# Changing a minibinder against a cupin type-2 domain-containing protein

The target, a cupin type-2 domain-containing protein or one domain of it: MKVFRLDDLDAERAANDGAYLRFLRERNMSAGLYALPAGGTDPQGPHAQDEIYLVVSGRASITVGEETTHVARGSVVYVPANTPHRFHHITEDLRVLVVFSPPEG

The starting binder, 66 residues long: ETLREYLERLLREGAHGDPRALYRQLMQVAVEVKQAKRNGEITRAQSEAAMILVYEAMDQARARMQ

Modelled complex:
């Protein structure tokens, strides 16, 4: 059994001066914590994996392919593999739990 | 031709066509940028810079649909 606390993960991410911390990599999945400041730019492109986002905190819009929606704490977003996507119009600092299947490279 | 020049040309040449088809073409460019990064042809920094340009172009194509 592996147990994580989001506050501890966010502290570890910040201590390494990174926007993204991968904290789990298993045979069939990986997971990480993604942080974007209010007013920031999300430079991510399409991934080879399917993704689920859980917005832990913050407010923004997300565009996935041709679709755009607002997100806030508790939003869960499915992003299909090889689909362009980004957070934008970030009005409050974002923290996003990301799950990939298959695992990130 | 730089990526910026290529994207500007696509936007210019696509001005008289279907803006949704142009948007999908630009989505494919995004996939190709990330493929090049995975293949080691460009660095992470180059991929991130390229994606900003691609998203700017996609936003312009999307604006034409509205």

The site consisted mostly of target loops, including P43 to A48, G65, E66 and P84, with T63, H85 and R86 on strands. It offered proline rings for packing, exposed backbone for hydrogen bonds, and both positive and negative charge. The binder faced it with helices 2 and 3.

All structures and binding changes here were computed, not measured. Each mutant was made from, and compared with, the best design so far, called the parent.

1. R24S and M27S in helix 2 came with D59E in helix 3. R24 and D59 had formed salt bridges with target E66 and R86, respectively, while M27 lay against target G65 and P84. This form of the binder was predicted to grip less tightly than the parent. It could not be placed reliably, but the short serines plausibly removed useful contacts.

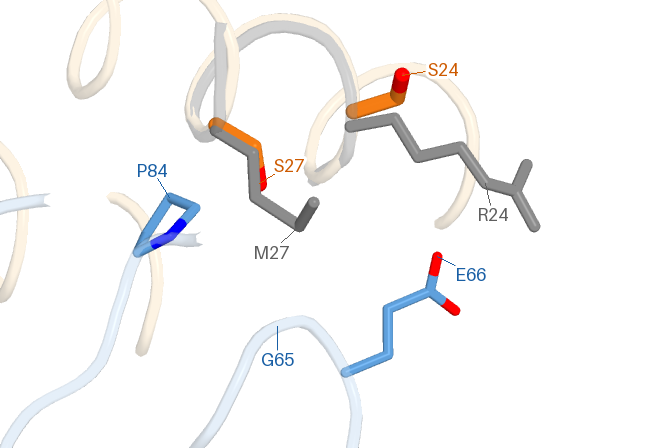
M27S and R24S overlaid on the parent's pose, with old side chains gray, new ones orange, and target G65, E66 and P84 blue. Only one of the repeated predictions is pictured each time, with dashes for its possible hydrogen bonds; a bond that most other predictions lack is treated as absent in the text.

2. R20N, E48Q and R62T each neutralized a charge. R20 had paired with target E66, E48 had rested on target P43, and R62 had grazed target T63, E66 and T68. The mutant's predicted affinity sank below the parent's. No dependable structure emerged, so the loss of the R20 salt bridge was only one possible cause.

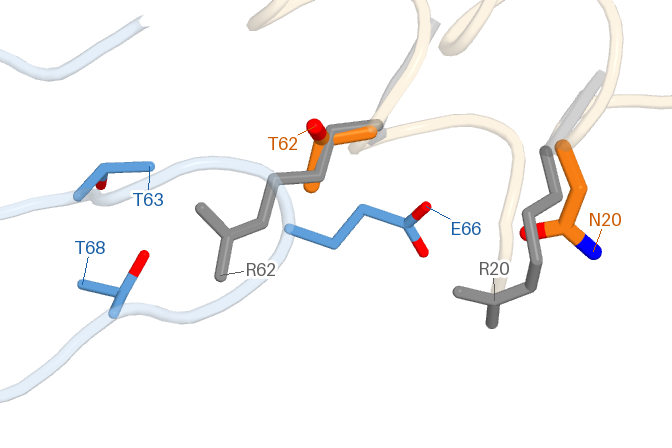
R62T and R20N overlaid on the parent's pose, near target T63, E66 and T68.

3. Y55W enlarged an aromatic residue in helix 3 that had hydrogen-bonded to the backbone of target Q44 and H85 and leaned on target R86. Against the parent, modelled binding was far stronger, and the change was kept. Tryptophan retained the bond to Q44, lost the one to H85, and packed against target T63, P84, H85 and R86. Its broader ring probably buried enough surface to outweigh the lost bond.

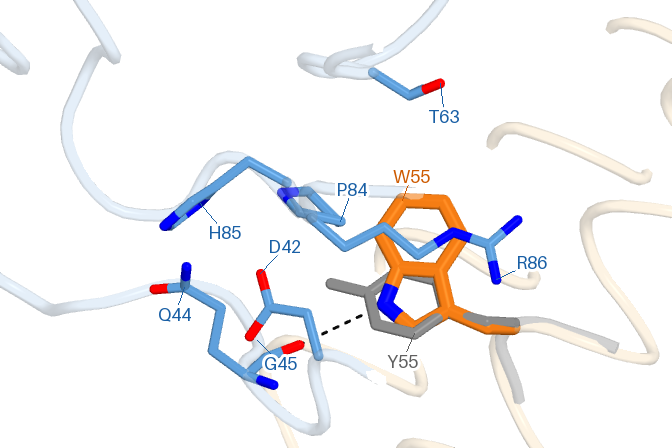
Y55W among target Q44, T63, P84, H85 and R86.

4. Q46R added a charge at a helix 3 position with no lasting target contact. This form was predicted to grip about as tightly as the parent and was not kept. Arginine found no partner either, which likely explained the indifference.

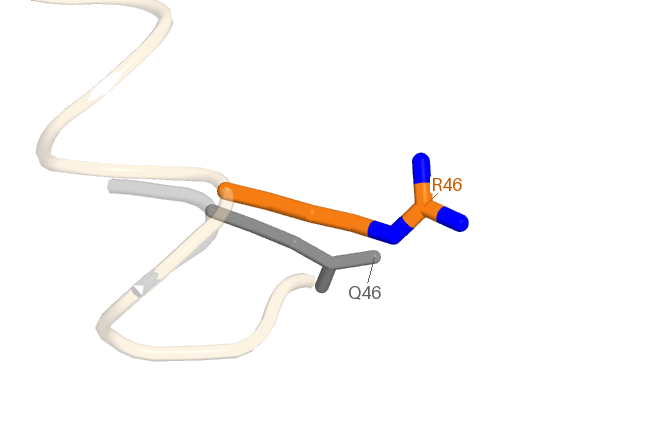
Q46R, with no target residue near enough to draw.

5. H16N, A30S and S47F altered a loop, helix 2 and helix 3. Only A30 had steadily touched the target, at P46 and P84. Computed affinity fell far below the parent's. With no trustworthy model of the complex, the drop could not be traced to any one change.

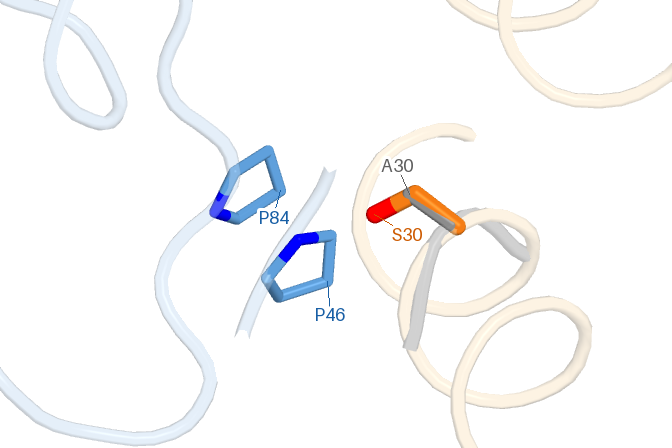
A30S overlaid on the parent's pose, beside target P46 and P84.

6. R20E, A30R and W55L replaced a partner of target E66, the alanine against target P46 and P84, and the ring spanning target T63 and P84 to R86. Predicted binding was far weaker than the parent's, and the binder's placement was uncertain. Charge repulsion, crowding at the prolines and lost aromatic packing could each have contributed.

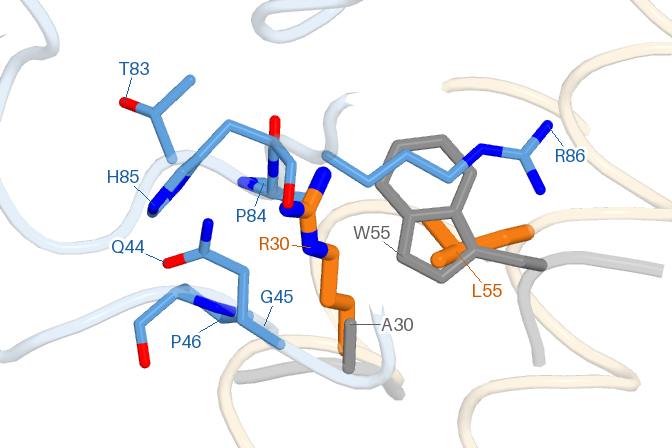
W55L and A30R overlaid on the parent's pose, near target Q44, P46, P84 and R86.

7. Q25R, R38E and Q60R redistributed charge on helices 2 and 3. R38 had touched target A48, whereas neither glutamine had a steady contact. This form was expected to grip about as tightly, and the parent stayed. None of the new side chains engaged the target. Binder K34 left target G45 and gained hydrogen bonds to target H47 and the P46 backbone, while binder W55 lost its bond to target Q44. Gains and losses may have cancelled.

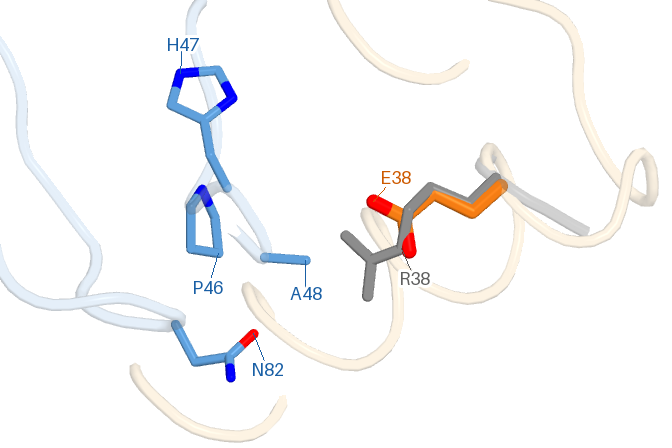
R38E near target P46, H47, A48 and N82.

8. K34S and R38E in helix 2 came with S47F in helix 3. K34 had lain against target G45 and P46, R38 against target A48, and S47 had lacked a partner. Predicted affinity rose above the parent's, and all three changes were carried forward. S34 touched target P46 and hydrogen-bonded to its backbone, F47 covered target G45, and E38 made no stable contact. Glycine leaves its backbone open to a flat ring, so F47 and S34 plausibly suited this loop, though neither was tested alone.

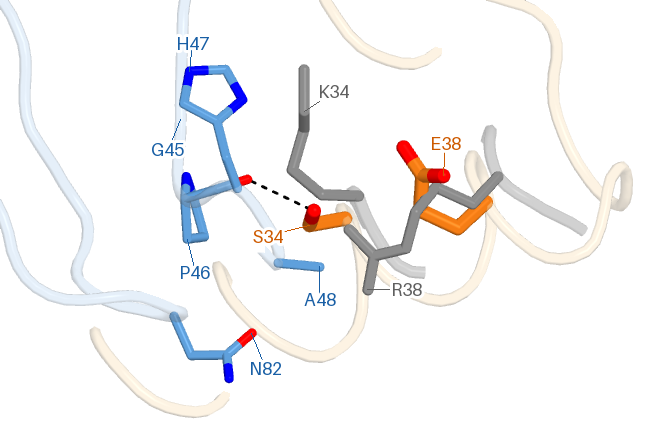
K34S and R38E beside target G45, P46, H47 and A48.

9. G14N changed a helix 1 glycine with no regular target contact. Against the parent, modelled binding was roughly equivalent, and the change was dropped. Asparagine also stayed clear of the target, presumably too distant to matter.

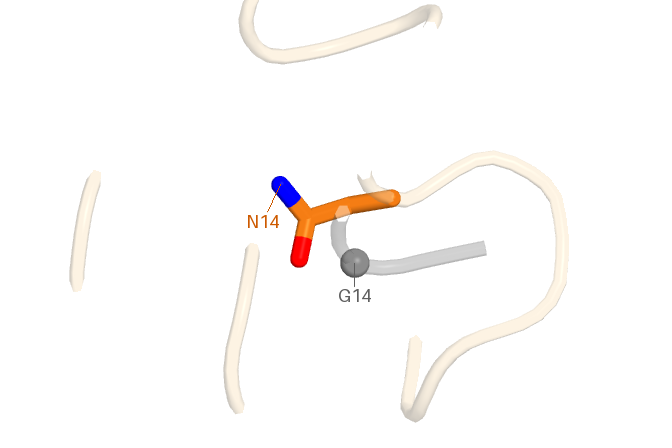
G14N, with no target residue within drawing range.

10. A30S, V33L and Q60R came together. A30 had sat against target P46 and P84, while the other two had no persistent contact. This form was predicted to grip more tightly and became the parent. S30 touched only target P46, and L33 and R60 remained unengaged, so the contacts did not explain the gain. With A30S and S47F both now accepted, the loss in mutant 5 seemed to reflect H16N or the different surrounding residues.

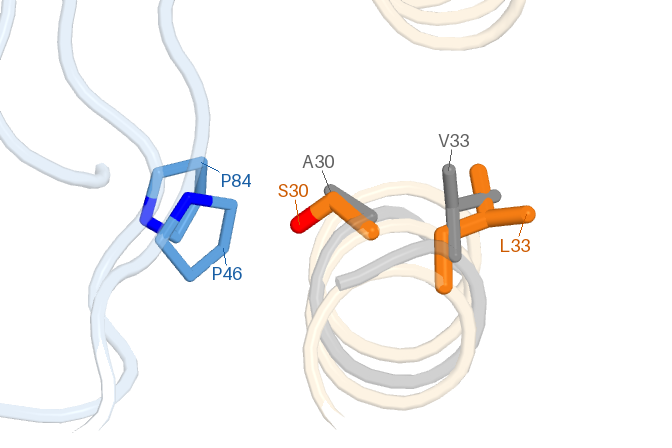
A30S and V33L with target P46 and P84.

11. E48W put a large ring where a helix 3 glutamate had rested on target P43. Computed affinity sank below the parent's. Tryptophan only brushed that proline, suggesting that extra bulk helped little unless it could settle against the target.

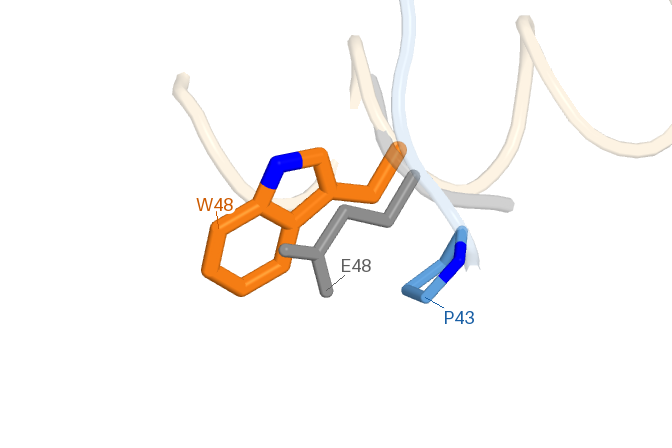
E48W beside target P43.

12. R20Y, S30L and S34Y all lay in helix 2. R20 had paired with target E66, and both serines had touched target P46, with S34 bonded to its backbone. Predicted binding was far weaker than the parent's. Y20 lost contact, L30 met target P84 instead, and Y34 lay across target G45, P46 and H47 without the hydrogen bond. Other contacts shifted too, including binder Y23 losing its packing on target G45. The new contacts apparently could not repay the lost ones.

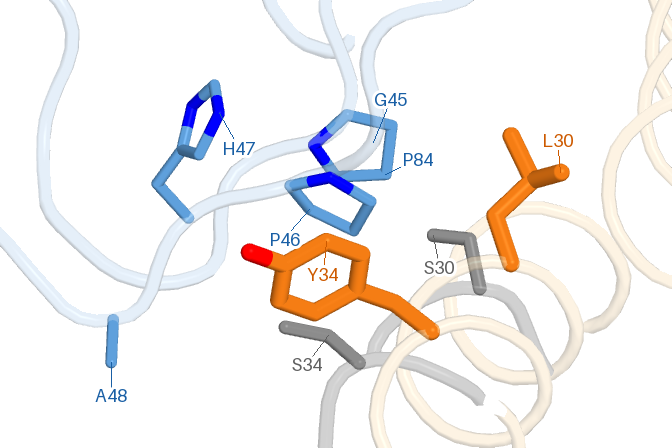
S34Y and S30L near target G45, P46, H47 and P84.

13. S30N, M58V and D59V replaced residues that had met target P46, P84 and R86, respectively. This form was predicted to grip far less tightly. No reliable bound arrangement was found. Valine cannot form a salt bridge and is poorly suited to helices, so both the interface and helix 3 may have suffered.

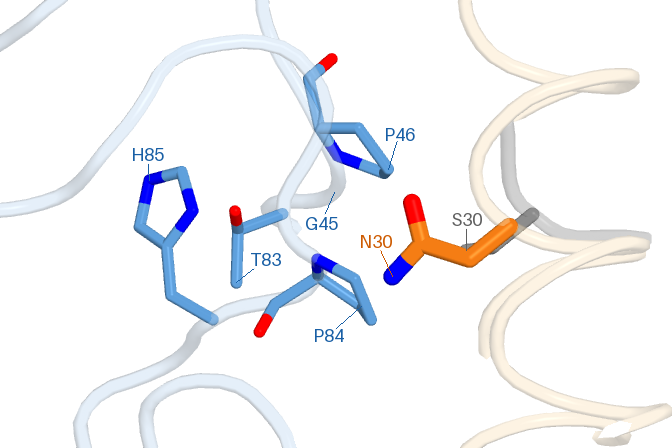
S30N overlaid on the parent's pose, near target G45, P46 and P84.

14. W55D put a small acid in place of the ring that had bonded to target Q44 and covered target T63, P84, H85 and R86. Predicted affinity dropped far below the parent's, and the pose was unresolved. Any attraction to target R86 apparently could not replace the ring's packing.

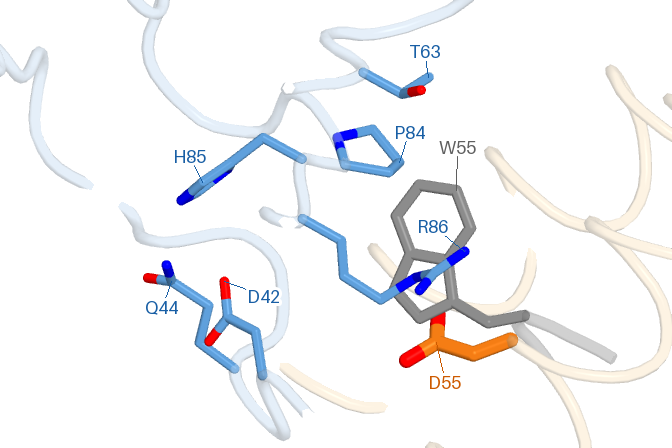
W55D among target D42, Q44, T63, P84 and R86.

15. D59G removed the helix 3 side chain paired with target R86. Against the parent, computed binding was weaker. Glycine made no steady contact, binder R62 moved from target R86 to bond with the target E66 backbone, and binder Y23 stopped packing against target G45. The missing salt bridge was the likely cause, although glycine may also have loosened the helix.

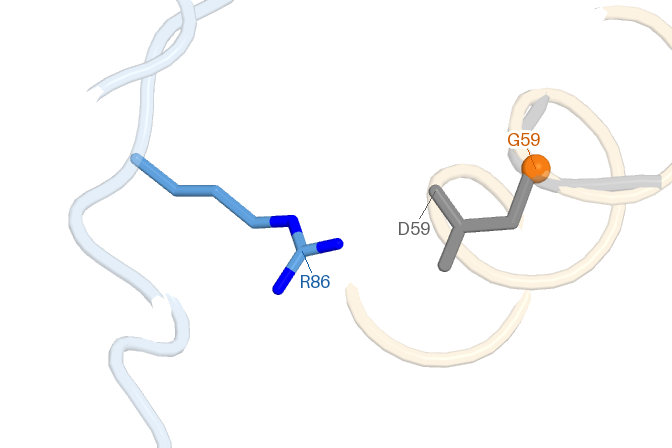
D59G beside target R86.

16. Y23G, F47A and D59N removed two rings and a charge. Y23 had bonded to the target G65 backbone and lain against target G65 and E66, F47 had covered target G45, and D59 had paired with target R86. This form was expected to grip far less tightly. It had no convincing placement, perhaps because several parts of the interface were weakened at once.

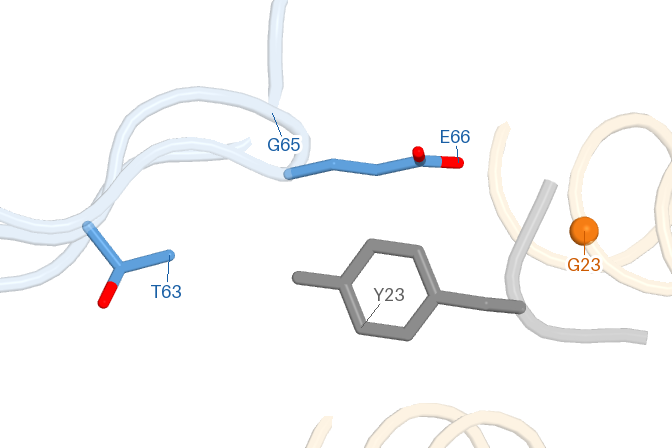
Y23G near target T63, G65 and E66.

17. W55L exchanged the ring that met target Q44, T63 and P84 to R86 for a smaller hydrophobic side chain. Modelled affinity sank far below the parent's, with no dependable pose. Together with the tyrosine and aspartate results, this suggested that the position needed a broad ring with a hydrogen-bond donor, beyond mere hydrophobicity.

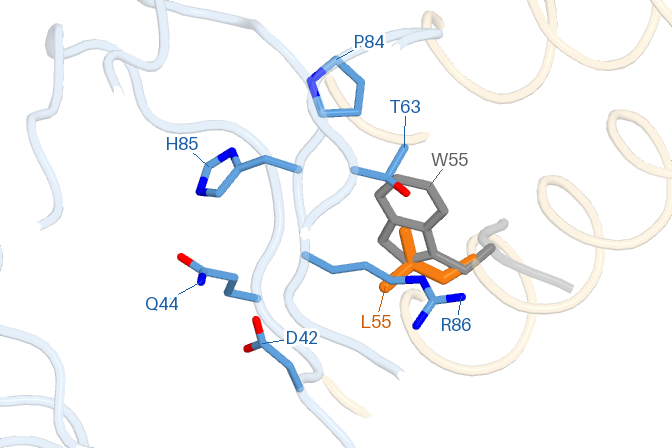
W55L among target Q44, T63, P84, H85 and R86.

The best design was mutant 10, which carried A30S, V33L, K34S, R38E, S47F, Y55W and Q60R. It was predicted to bind far more strongly than the start, with a confidently modelled interface.

Its sequence: ETLREYLERLLREGAHGDPRALYRQLMQVSVELSQAKENGEITRAQFEAAMILVWEAMDRARARMQ

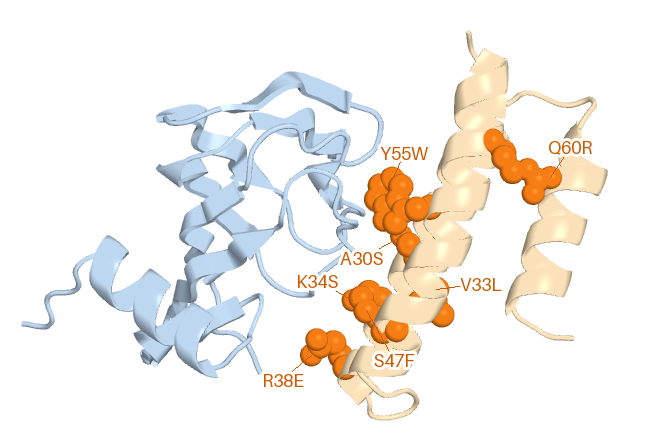
The final complex, with the target pale blue, the binder pale orange, and side chains that differ from the start as orange spheres.

The predictions most clearly favored tryptophan at binder position 55, spread over target T63 and P84 to R86 and bonded to the target Q44 backbone. They also favored aspartate at 59, opposite target R86. Binder R20 and R24 paired with target E66, and binder Y23 held the target G65 backbone, although these were changed only in combinations.

Along the target loop from P43 to P46, the favored binder had small serines at 30 and 34, a flat phenylalanine at 47 and glutamate at 48. Binder M27, V31, M51, I52 and M58 supplied hydrophobic packing, largely on the target's prolines. The predictions argued against shrinking residue 55, removing the acid at 59 or placing tryptophan at 48, and against combinations that enlarged residue 30 beyond serine or removed a partner of target E66. Single changes away from the interface made little predicted difference.